Researcher: The target is a YhbY family RNA-binding protein from Thermosphaera aggregans, with this sequence: MDEEVRGEDFRERLKERRRGKVDIRIGKKGVTESLLEEVRRRLEKQGVVKVKVLKSARAEPGFNREEFAEEVARAVGGVLREVKGYTFIIVKKDR

The starting binder is a nanobody: QVQLVESGGGLVQAGGSLRLSCAASGFTSSAVYYHWYRQAPGKEREWVAAISDKSGDTHYADSVKGRFTISRDNAKNTVYLQMNSLKPEDTAVYYCNVYVFSGSFHAKAYWGQGTQVTVSA

This is the structural model for those sequences.
């Protein structure tokens, strides 16, 4: 019962993010400790978090959106679920 | 500059306990999360637990929830993994890890050399 209900809640939250809901935006300051704590807090509470890299941030030379997304996911102990354009979705481990 | 040194591994019977330590040095900037990972022979490295450097919030993989406890001692800059009710499937080399961004778009990862945990049936 609990696991089945939890799975349905997770699927709905994932669908919302795939439809366009963005939880956190990263600007030209890049990744700070407070940003990562916010990412982890949302990940823990909802099991999923969508991050968008703003235009001002992605103008950096050598920026690799997939490598960056993986590094953020690993930094918070989450799992990278998808990268689409300059957004990415991280899910809680074991989901 | 950053160094992570794990210790506390060993051989223990199933049902037993071990406490791992990760001594961190060289941190003059913020670290966000300390992680424990483990790698069993022939398997990919898997995430086990995390603790926030600032808030102390803890997180666990489902496979270890209720059995493992991550904690830290800020005065000693040391992270612990208390492992109880150990099972043979917990056998692995355990690694301490941290990723540091320092306000950039590229992380630097730091890993210890690992400590072996062997759980006999």
């Amino acid at each position: 019962m609990d696991e089945e209900v939890r799975g349905e809640d997770f699927r709905e939250r994932l669908k919302e993010r795939r439809r366009g809901k963005v939880d956190i935006r990263i600007g030209k300051k890049g990744v700070t400790e407070s940003l990562l704590e916010e990412v982890r807090r949302r990940l823990e509470k909802q099991g999923v978090v969508k991050v968008k890299v703003l235009k001002s941030a992605r103008a950096e030379p050598g920026f690799n959106r997939e490598e960056f997304a993986e590094e953020v996911a690993r930094a918070v102990g989450g799992v990278l679920r998808e990268v689409k354009g300059y957004t990415f979705i991280i899910v809680k481990k074991d989901r | 500059q950053v160094q992570l040194v794990e210790s506390g591994g060993g051989l223990v019977q199933a049902g037993g306990s071990l406490r791992l330590s990760c001594a961190a040095s060289g941190f003059t900037s913020s670290a966000v999360y300390y992680h424990w990972y483990r790698q069993a022979p022939g398997k990919e490295r898997e995430w086990v637990a995390a603790i926030s450097d600032k808030s102390g919030d803890t997180h666990y993989a489902d496979s270890v929830k209720g059995r493992f406890t991550i904690s830290r001692d800020n005065a000693k800059n040391t992270v612990y993994l208390q492992m109880n009710s150990l099972k043979p499937e917990d056998t692995a080399v355990y690694y301490c890890n941290v990723y540091v961004f320092s306000g950039s778009f590229h992380a630097k990862a730091y890993w210890g050399q690992g400590t072996q945990v062997t759980v006999s049936a």

Both are numbered sequentially, without antibody numbering. Where does the nanobody sit?

Modeller: The structures and every effect on binding are computed predictions, not laboratory measurements. The site is largely helical, with the target's Leu36, Val72, Ala75 and Val76 offering nonpolar surface among the charged Glu33, Glu37, Arg40 and Glu71. The binder's CDR1 and CDR2 loops meet the helices, while CDR3 also reaches the target's loop around Val31.

Researcher: Take His59→Tyr in the binder's CDR2. What is the predicted effect on binding?

Modeller: Improvement. Histidine packs against the target's Arg40, and tyrosine keeps that contact while reaching Glu44. The longer aromatic side chain probably covers more of this charged helix. The binder's Ser104 also gains contact with target Gly30. This becomes the best design so far, so Tyr59 stays.

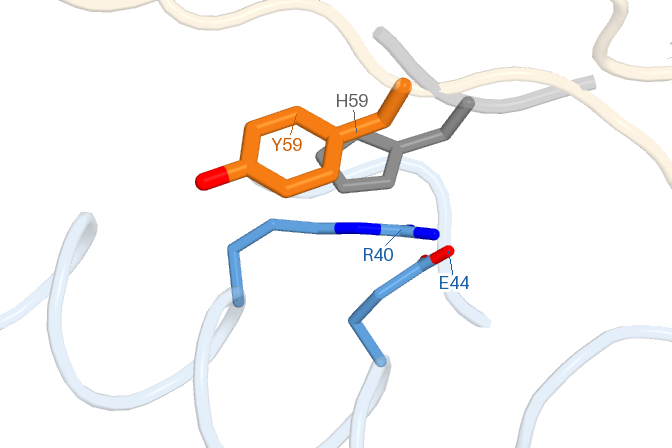
His59→Tyr beside Arg40 and Glu44, with the old side chain gray, the new one orange and target residues blue. Dashes in these pictures mark polar contacts in a single prediction; a bond that most other predictions lack is treated as absent in the text.

Researcher: Does His106→Gly, in CDR3, improve or worsen predicted binding?

Modeller: It worsens it greatly, leaving no reliable pose. The histidine only grazes the target's Pro61, Gly62 and Glu71, so lost contacts hardly explain this. Glycine may make the loop too flexible.

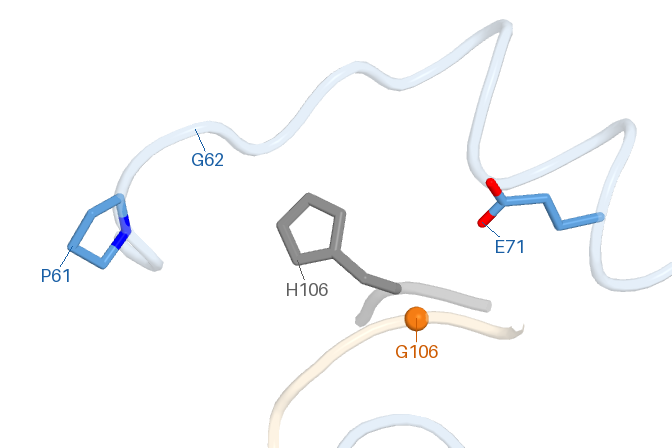
His106→Gly overlaid on the earlier pose, with target Pro61, Gly62 and Glu71.

Researcher: Would Ala107→Arg, next along CDR3, make a stronger or weaker candidate?

Modeller: Much weaker, the prediction says. Alanine lies against the target's Glu71 and hydrogen-bonds to it through its backbone. Arginine might seem a natural partner for glutamate, but no convincing complex forms. Perhaps the long, charged side chain cannot fit while that bond is kept.

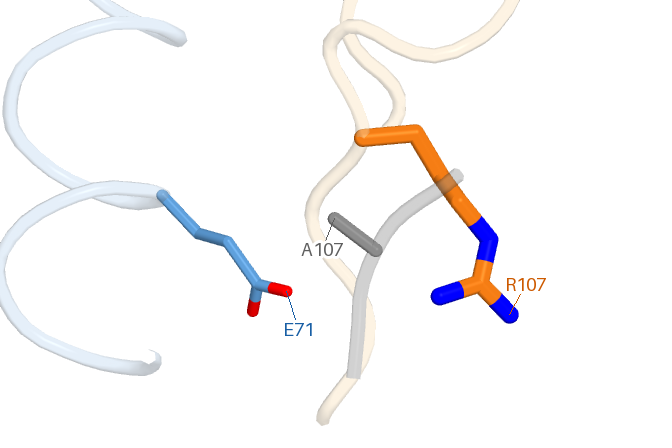
Ala107→Arg overlaid on the earlier pose, with target Glu71.

Researcher: How would you sum up the prediction for Phe101→Ile in CDR3?

Modeller: A decline from the best design so far. The ring packs against the target's Val31, Leu36, Glu71 and Ala75, and with isoleucine the placement becomes uncertain. Hydrophobicity alone seems insufficient to replace a broad, flat ring.

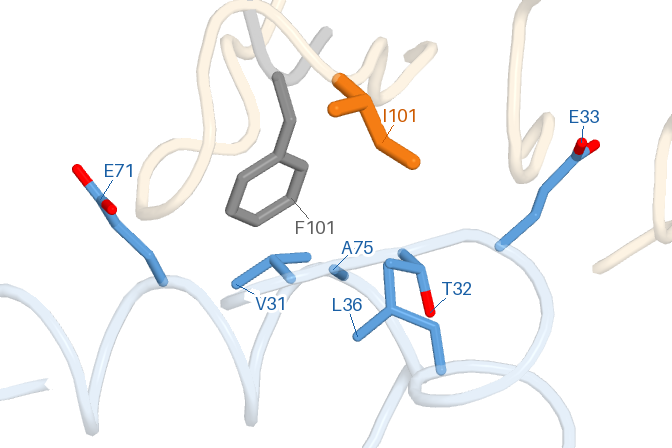
Phe101→Ile with target Val31, Thr32, Glu33, Leu36, Glu71 and Ala75.

Researcher: Does Tyr33→His in CDR1 help or hurt modelled binding?

Modeller: It hurts badly. Tyrosine rests on the target's Leu36, Arg40 and Val76, whereas the histidine design finds no dependable position. A smaller, more polar ring probably suits the leucine and valine poorly.

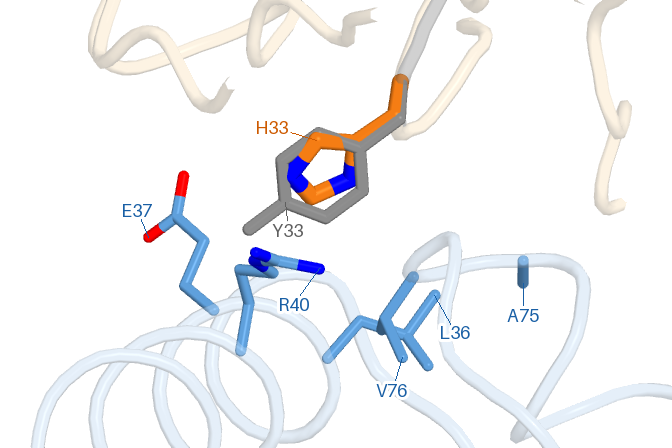
Tyr33→His overlaid on the earlier pose, with target Leu36, Glu37, Arg40, Ala75 and Val76.

Researcher: Is Phe101→Val expected to give a stronger or weaker binder?

Modeller: Weaker, it seems, and its pose is unresolved. Like isoleucine, valine branches close to the backbone, and it is shorter still. It probably cannot bridge the target's Val31, Leu36 and Ala75 as phenylalanine does.

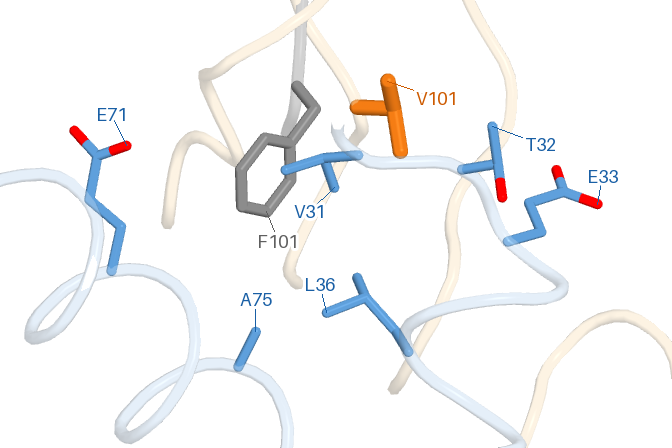
Phe101→Val with target Val31, Thr32, Glu33, Leu36, Glu71 and Ala75.

Researcher: In brief, what is predicted for Tyr33→Gln?

Modeller: A steep decline, with no trustworthy pose. Glutamine offers a flexible, polar amide where the ring meets the target's Leu36, Arg40 and Val76. Together with histidine, it suggests this spot needs a substantial nonpolar face.

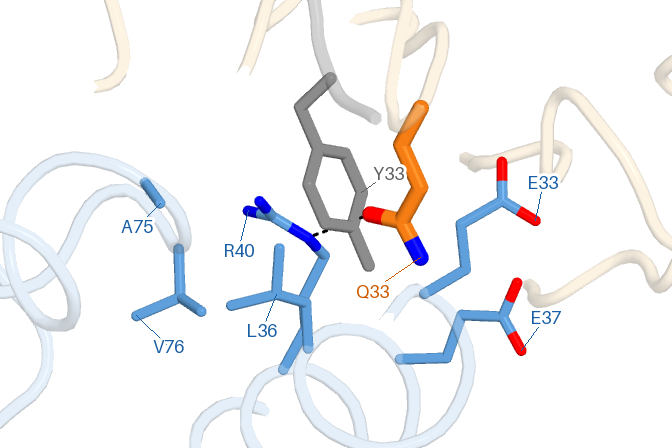
Tyr33→Gln with target Glu33, Leu36, Glu37, Arg40, Ala75 and Val76.

Researcher: Does His35→Leu in CDR1 make predicted binding better or worse?

Modeller: Far worse. Histidine hydrogen-bonds to the backbone of the target's Ala75 and packs against Val76. Leucine's side chain cannot make that bond, which may be why the nanobody no longer settles into a clear position.

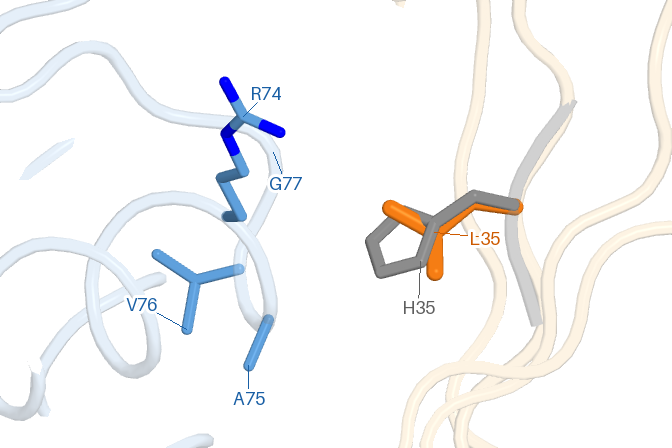
His35→Leu overlaid on the earlier pose, with target Arg74, Ala75, Val76 and Gly77.

Researcher: Would Lys54→Ala, Phe101→Glu and Ala107→Val together make a stronger or weaker candidate?

Modeller: Much weaker, by prediction, with no credible complex. Beforehand, Lys54 in CDR2 touches the target's Glu33, Phe101 covers the patch around Leu36, and Ala107 sits on Glu71. Putting a negative charge on that largely nonpolar patch is a plausible cause, but the mutations cannot be separated.

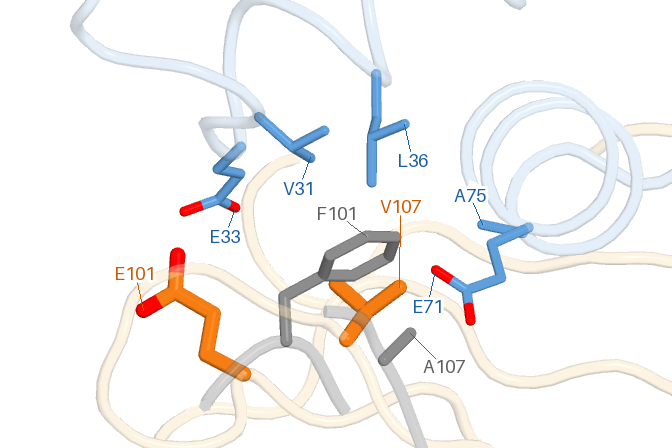
Phe101→Glu and Ala107→Val overlaid on the earlier pose, with target Val31, Glu33, Leu36, Glu71 and Ala75.

Researcher: What is the short verdict on predicted binding for Ser52→Arg in CDR2?

Modeller: A large decline. Serine only brushes the target's Glu37, and the arginine design cannot be placed with confidence. That faint contact explains little, though there may be no room for a bulky residue, even with a complementary charge.

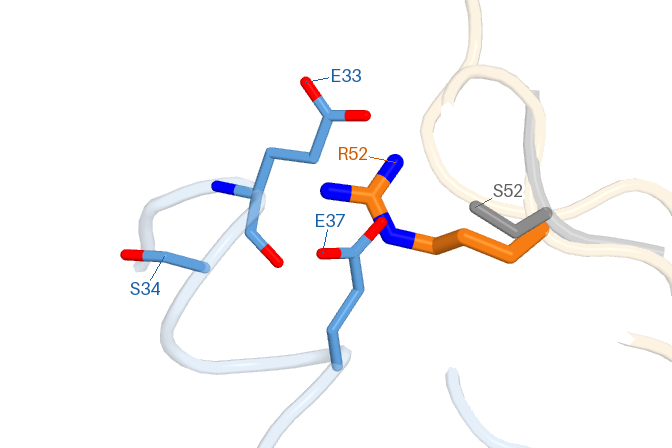
Ser52→Arg overlaid on the earlier pose, with target Glu33, Ser34 and Glu37.

Researcher: Does Tyr33→Phe improve or worsen binding in the model?

Modeller: It improves it greatly. Phenylalanine keeps the contacts with the target's Leu36, Arg40 and Val76 and adds Glu37, while the binder's Phe101 picks up target Val72. Only a hydroxyl is removed, so I infer that the ring fits well and the hydroxyl is costly to bury or accommodate. Phe33 joins Tyr59 in the best design so far.

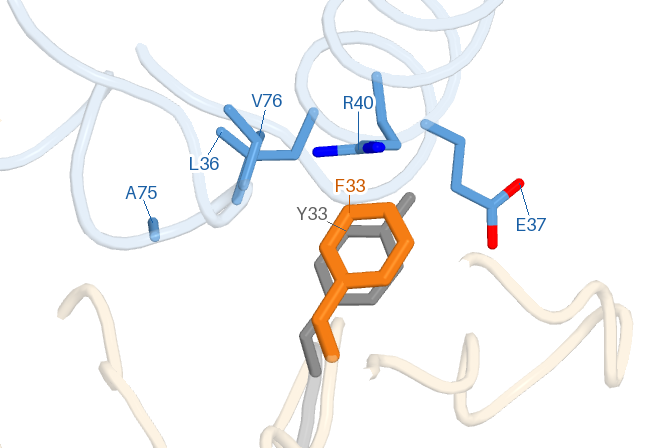
Tyr33→Phe with target Leu36, Glu37, Arg40, Ala75 and Val76.

Researcher: Are Val32→Ala, Ser55→Arg and Tyr99→Leu together expected to strengthen or weaken the candidate?

Modeller: They appear to weaken it severely, leaving its position undefined. Val32 in CDR1 packs on the target's Glu33 and Leu36, Ser55 in CDR2 skims Glu37, and Tyr99 in CDR3 lies on Arg74 and Ala75. Shrinking two packing residues while adding bulk elsewhere could spoil the fit, but no single mutation can be blamed.

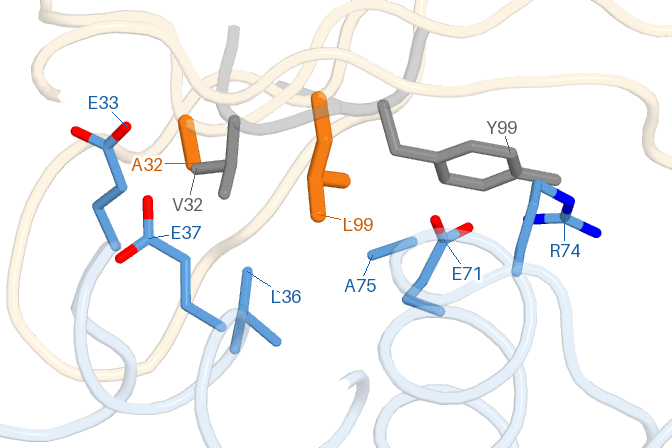
Tyr99→Leu and Val32→Ala with target Glu33, Leu36, Glu37, Glu71, Arg74 and Ala75.

Researcher: Briefly, what is the computed effect of Lys54→Ser, Tyr99→Glu and Phe101→Tyr?

Modeller: A sharp decline, without a reliable pose. Lys54 now has only marginal contact with the target's Glu33 and Glu37. The other mutations remove the ring lying on target Arg74 and Ala75 and add a hydroxyl near Val31, Leu36 and Val72. Either could disrupt nonpolar packing, though their shares are unknown.

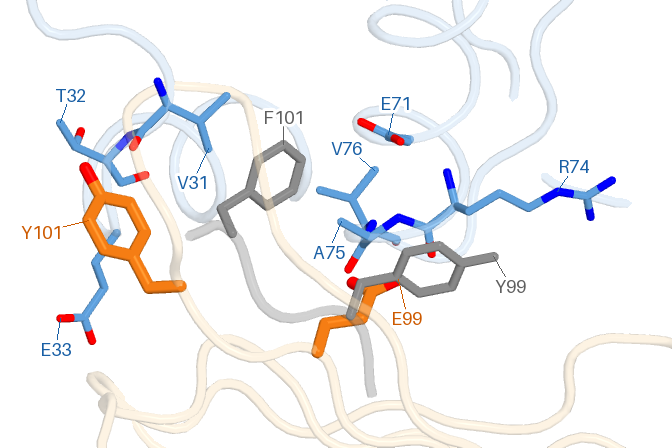
Phe101→Tyr and Tyr99→Glu overlaid on the earlier pose, with target Val31, Thr32, Glu33, Glu71, Arg74, Ala75 and Val76.

Researcher: Do Val32→Pro, Ser55→Ala and Ala107→Leu together improve or worsen predicted binding?

Modeller: They improve it. Leu107 keeps the backbone hydrogen bond and packing with the target's Glu71 and extends onto Val72 and Ala75. Pro32 retains target Leu36 but loses Glu33, and Ala55, like the serine, hardly meets Glu37. Meanwhile the binder's Phe101 trades target Glu71 and Val72 for Thr32 and Glu33, and Ser52 loses a hydrogen bond to Glu37.

Leucine's added packing may help, and proline may stiffen CDR1, but the gain belongs to the set. All three carry forward into the best design so far.

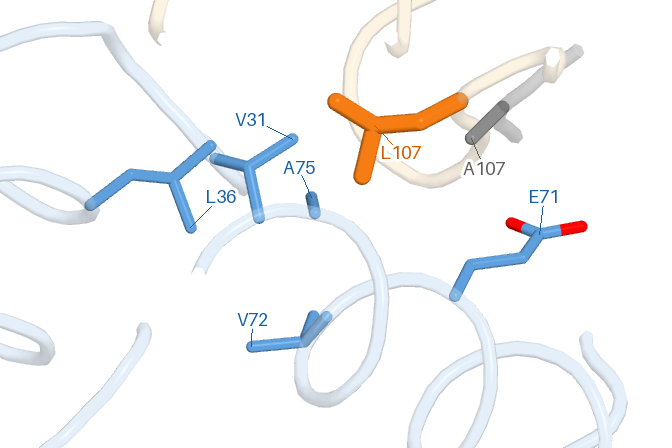
Ala107→Leu with target Val31, Leu36, Glu71, Val72 and Ala75.

Researcher: In that setting, would Phe33→Tyr make a stronger or weaker candidate?

Modeller: Much weaker, according to the model. Tyrosine holds the target's Leu36, Arg40 and Val76 but loses Glu37, and the binder's Leu107 swaps target Ala75 for Val31. The preference for phenylalanine holds in both settings, supporting the idea that the hydroxyl disturbs the fit.

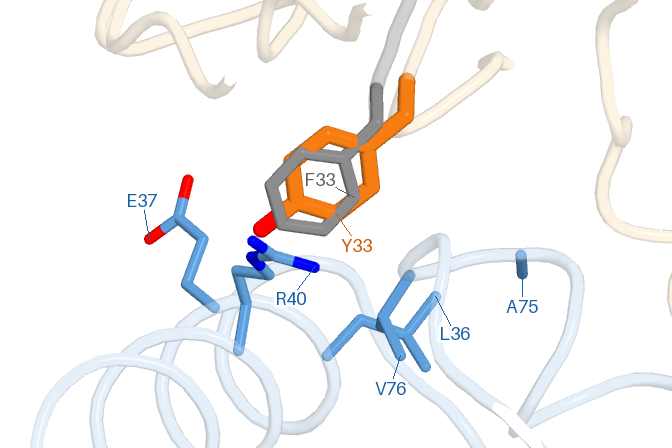
Phe33→Tyr with target Leu36, Glu37, Arg40, Ala75 and Val76.

Researcher: How would you summarize predicted binding with Leu107→Pro?

Modeller: A major decline. Proline still touches the target's Glu71, but it has no backbone NH to donate, and the hydrogen bond disappears along with the packing on Val72 and Ala75. The binder's Phe101 shifts from target Thr32 and Glu33 to Ala75, Pro32 meets target Glu33, and Ser104 bonds to the backbone of target Lys29. Those gains apparently do not compensate.

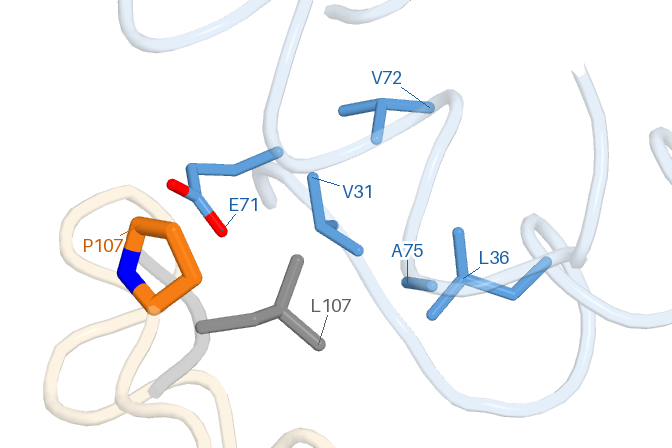
Leu107→Pro with target Val31, Leu36, Glu71, Val72 and Ala75.

Researcher: Is Ser104→Asp in CDR3 expected to help or harm binding?

Modeller: To harm it greatly, with no convincing pose remaining. Serine pairs backbone to backbone with the target's Val31. Aspartate could in principle do the same, so the contact does not explain the result. Its size or charge may unsettle the loop.

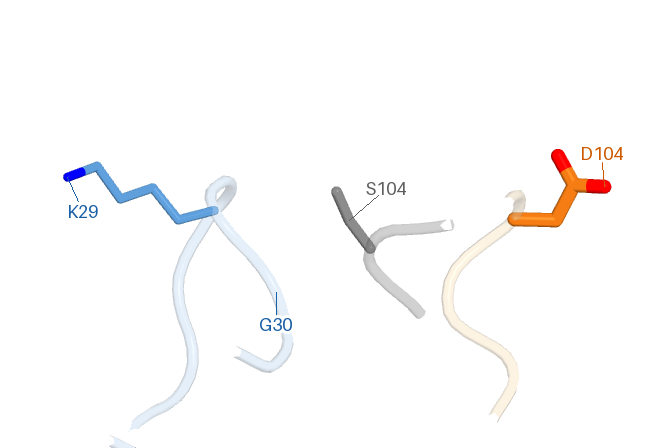
Ser104→Asp overlaid on the earlier pose, with target Lys29 and Gly30.

Researcher: Would Pro32→Asp, Phe101→Pro and Leu107→Tyr make a stronger or weaker candidate?

Modeller: Far weaker, in the prediction, and its placement is unclear. The mutations put a charge where proline touches the target's Leu36, remove the ring spanning target Val31 to Leu36, and add bulk against Glu71, Val72 and Ala75. Any of these could be responsible.

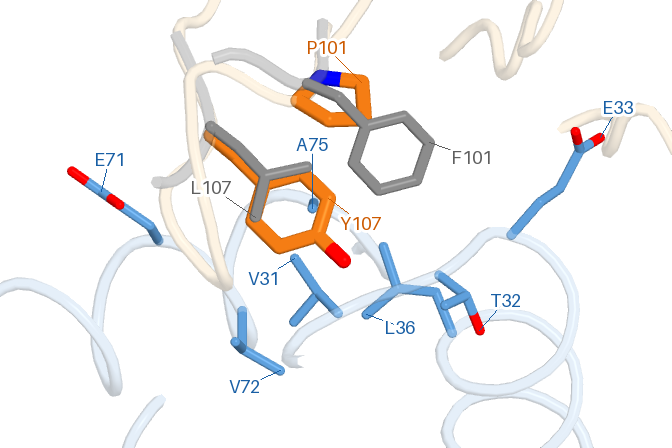
Leu107→Tyr and Phe101→Pro overlaid on the earlier pose, with target Val31, Thr32, Glu33, Leu36, Glu71, Val72 and Ala75.

Researcher: What is predicted for Pro32→Asn, Phe33→Glu and Phe105→Tyr?

Modeller: A large decline, with no dependable complex. Pro32 and Phe33 both cover the target's Leu36, while Phe105 in CDR3 nestles among target Lys28, Gly30, Ala57, Glu60, Phe63 and Phe68. All three become more polar. Earlier results at binder position 33 make glutamate a suspect, but the tyrosine's own effect is unknown.

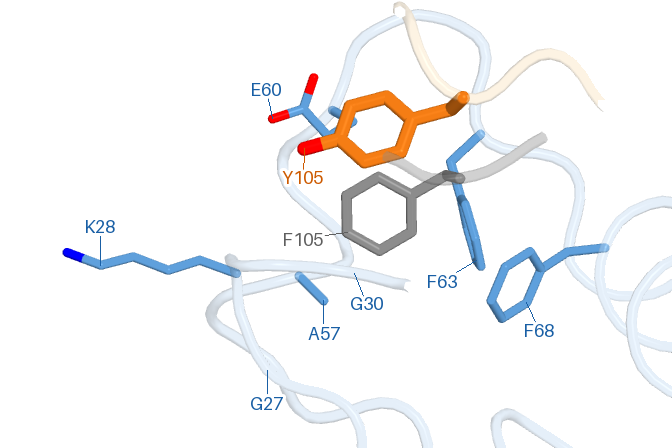
Phe105→Tyr overlaid on the earlier pose, with target Gly27, Lys28, Gly30, Ala57, Glu60, Phe63 and Phe68.

Researcher: Which design is best overall?

Modeller: The one carrying Val32→Pro, Tyr33→Phe, Ser55→Ala, His59→Tyr and Ala107→Leu. It is predicted to bind far better than the start, with a confidently modelled interface: QVQLVESGGGLVQAGGSLRLSCAASGFTSSAPFYHWYRQAPGKEREWVAAISDKAGDTYYADSVKGRFTISRDNAKNTVYLQMNSLKPEDTAVYYCNVYVFSGSFHLKAYWGQGTQVTVSA

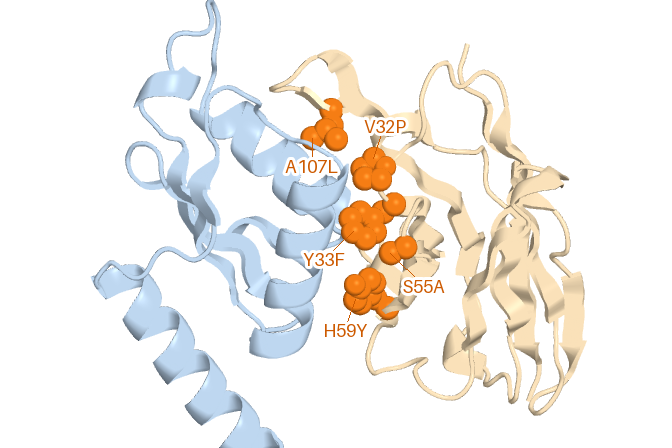
The final complex, with the target pale blue, the binder pale orange and the side chains that differ from the start as orange spheres.

Researcher: So what does this target want from a binder?

Modeller: The predictions favor nonpolar cover over the target's Leu36, Val72, Ala75 and Val76. On the binder, that means phenylalanine at 33, without a hydroxyl, and phenylalanine at 101 rather than a smaller branched residue. Leu107 extends that cover, though its benefit appears only alongside Pro32 and Ala55. Tyr59 is favored against target Arg40 and Glu44. Tyr99 and Phe105 also pack in the interface, but neither is changed alone.

The predictions also favor keeping the hydrogen bonds from His35 to the backbone of target Ala75, from Ser104's backbone to Val31, and from the backbone at 107 to Glu71. They argue against polar replacements at binder position 33, leucine at 35, aspartate at 104, glycine at 106 and proline at 107, and against arginine at 52 or 107, however inviting the target's nearby glutamates look.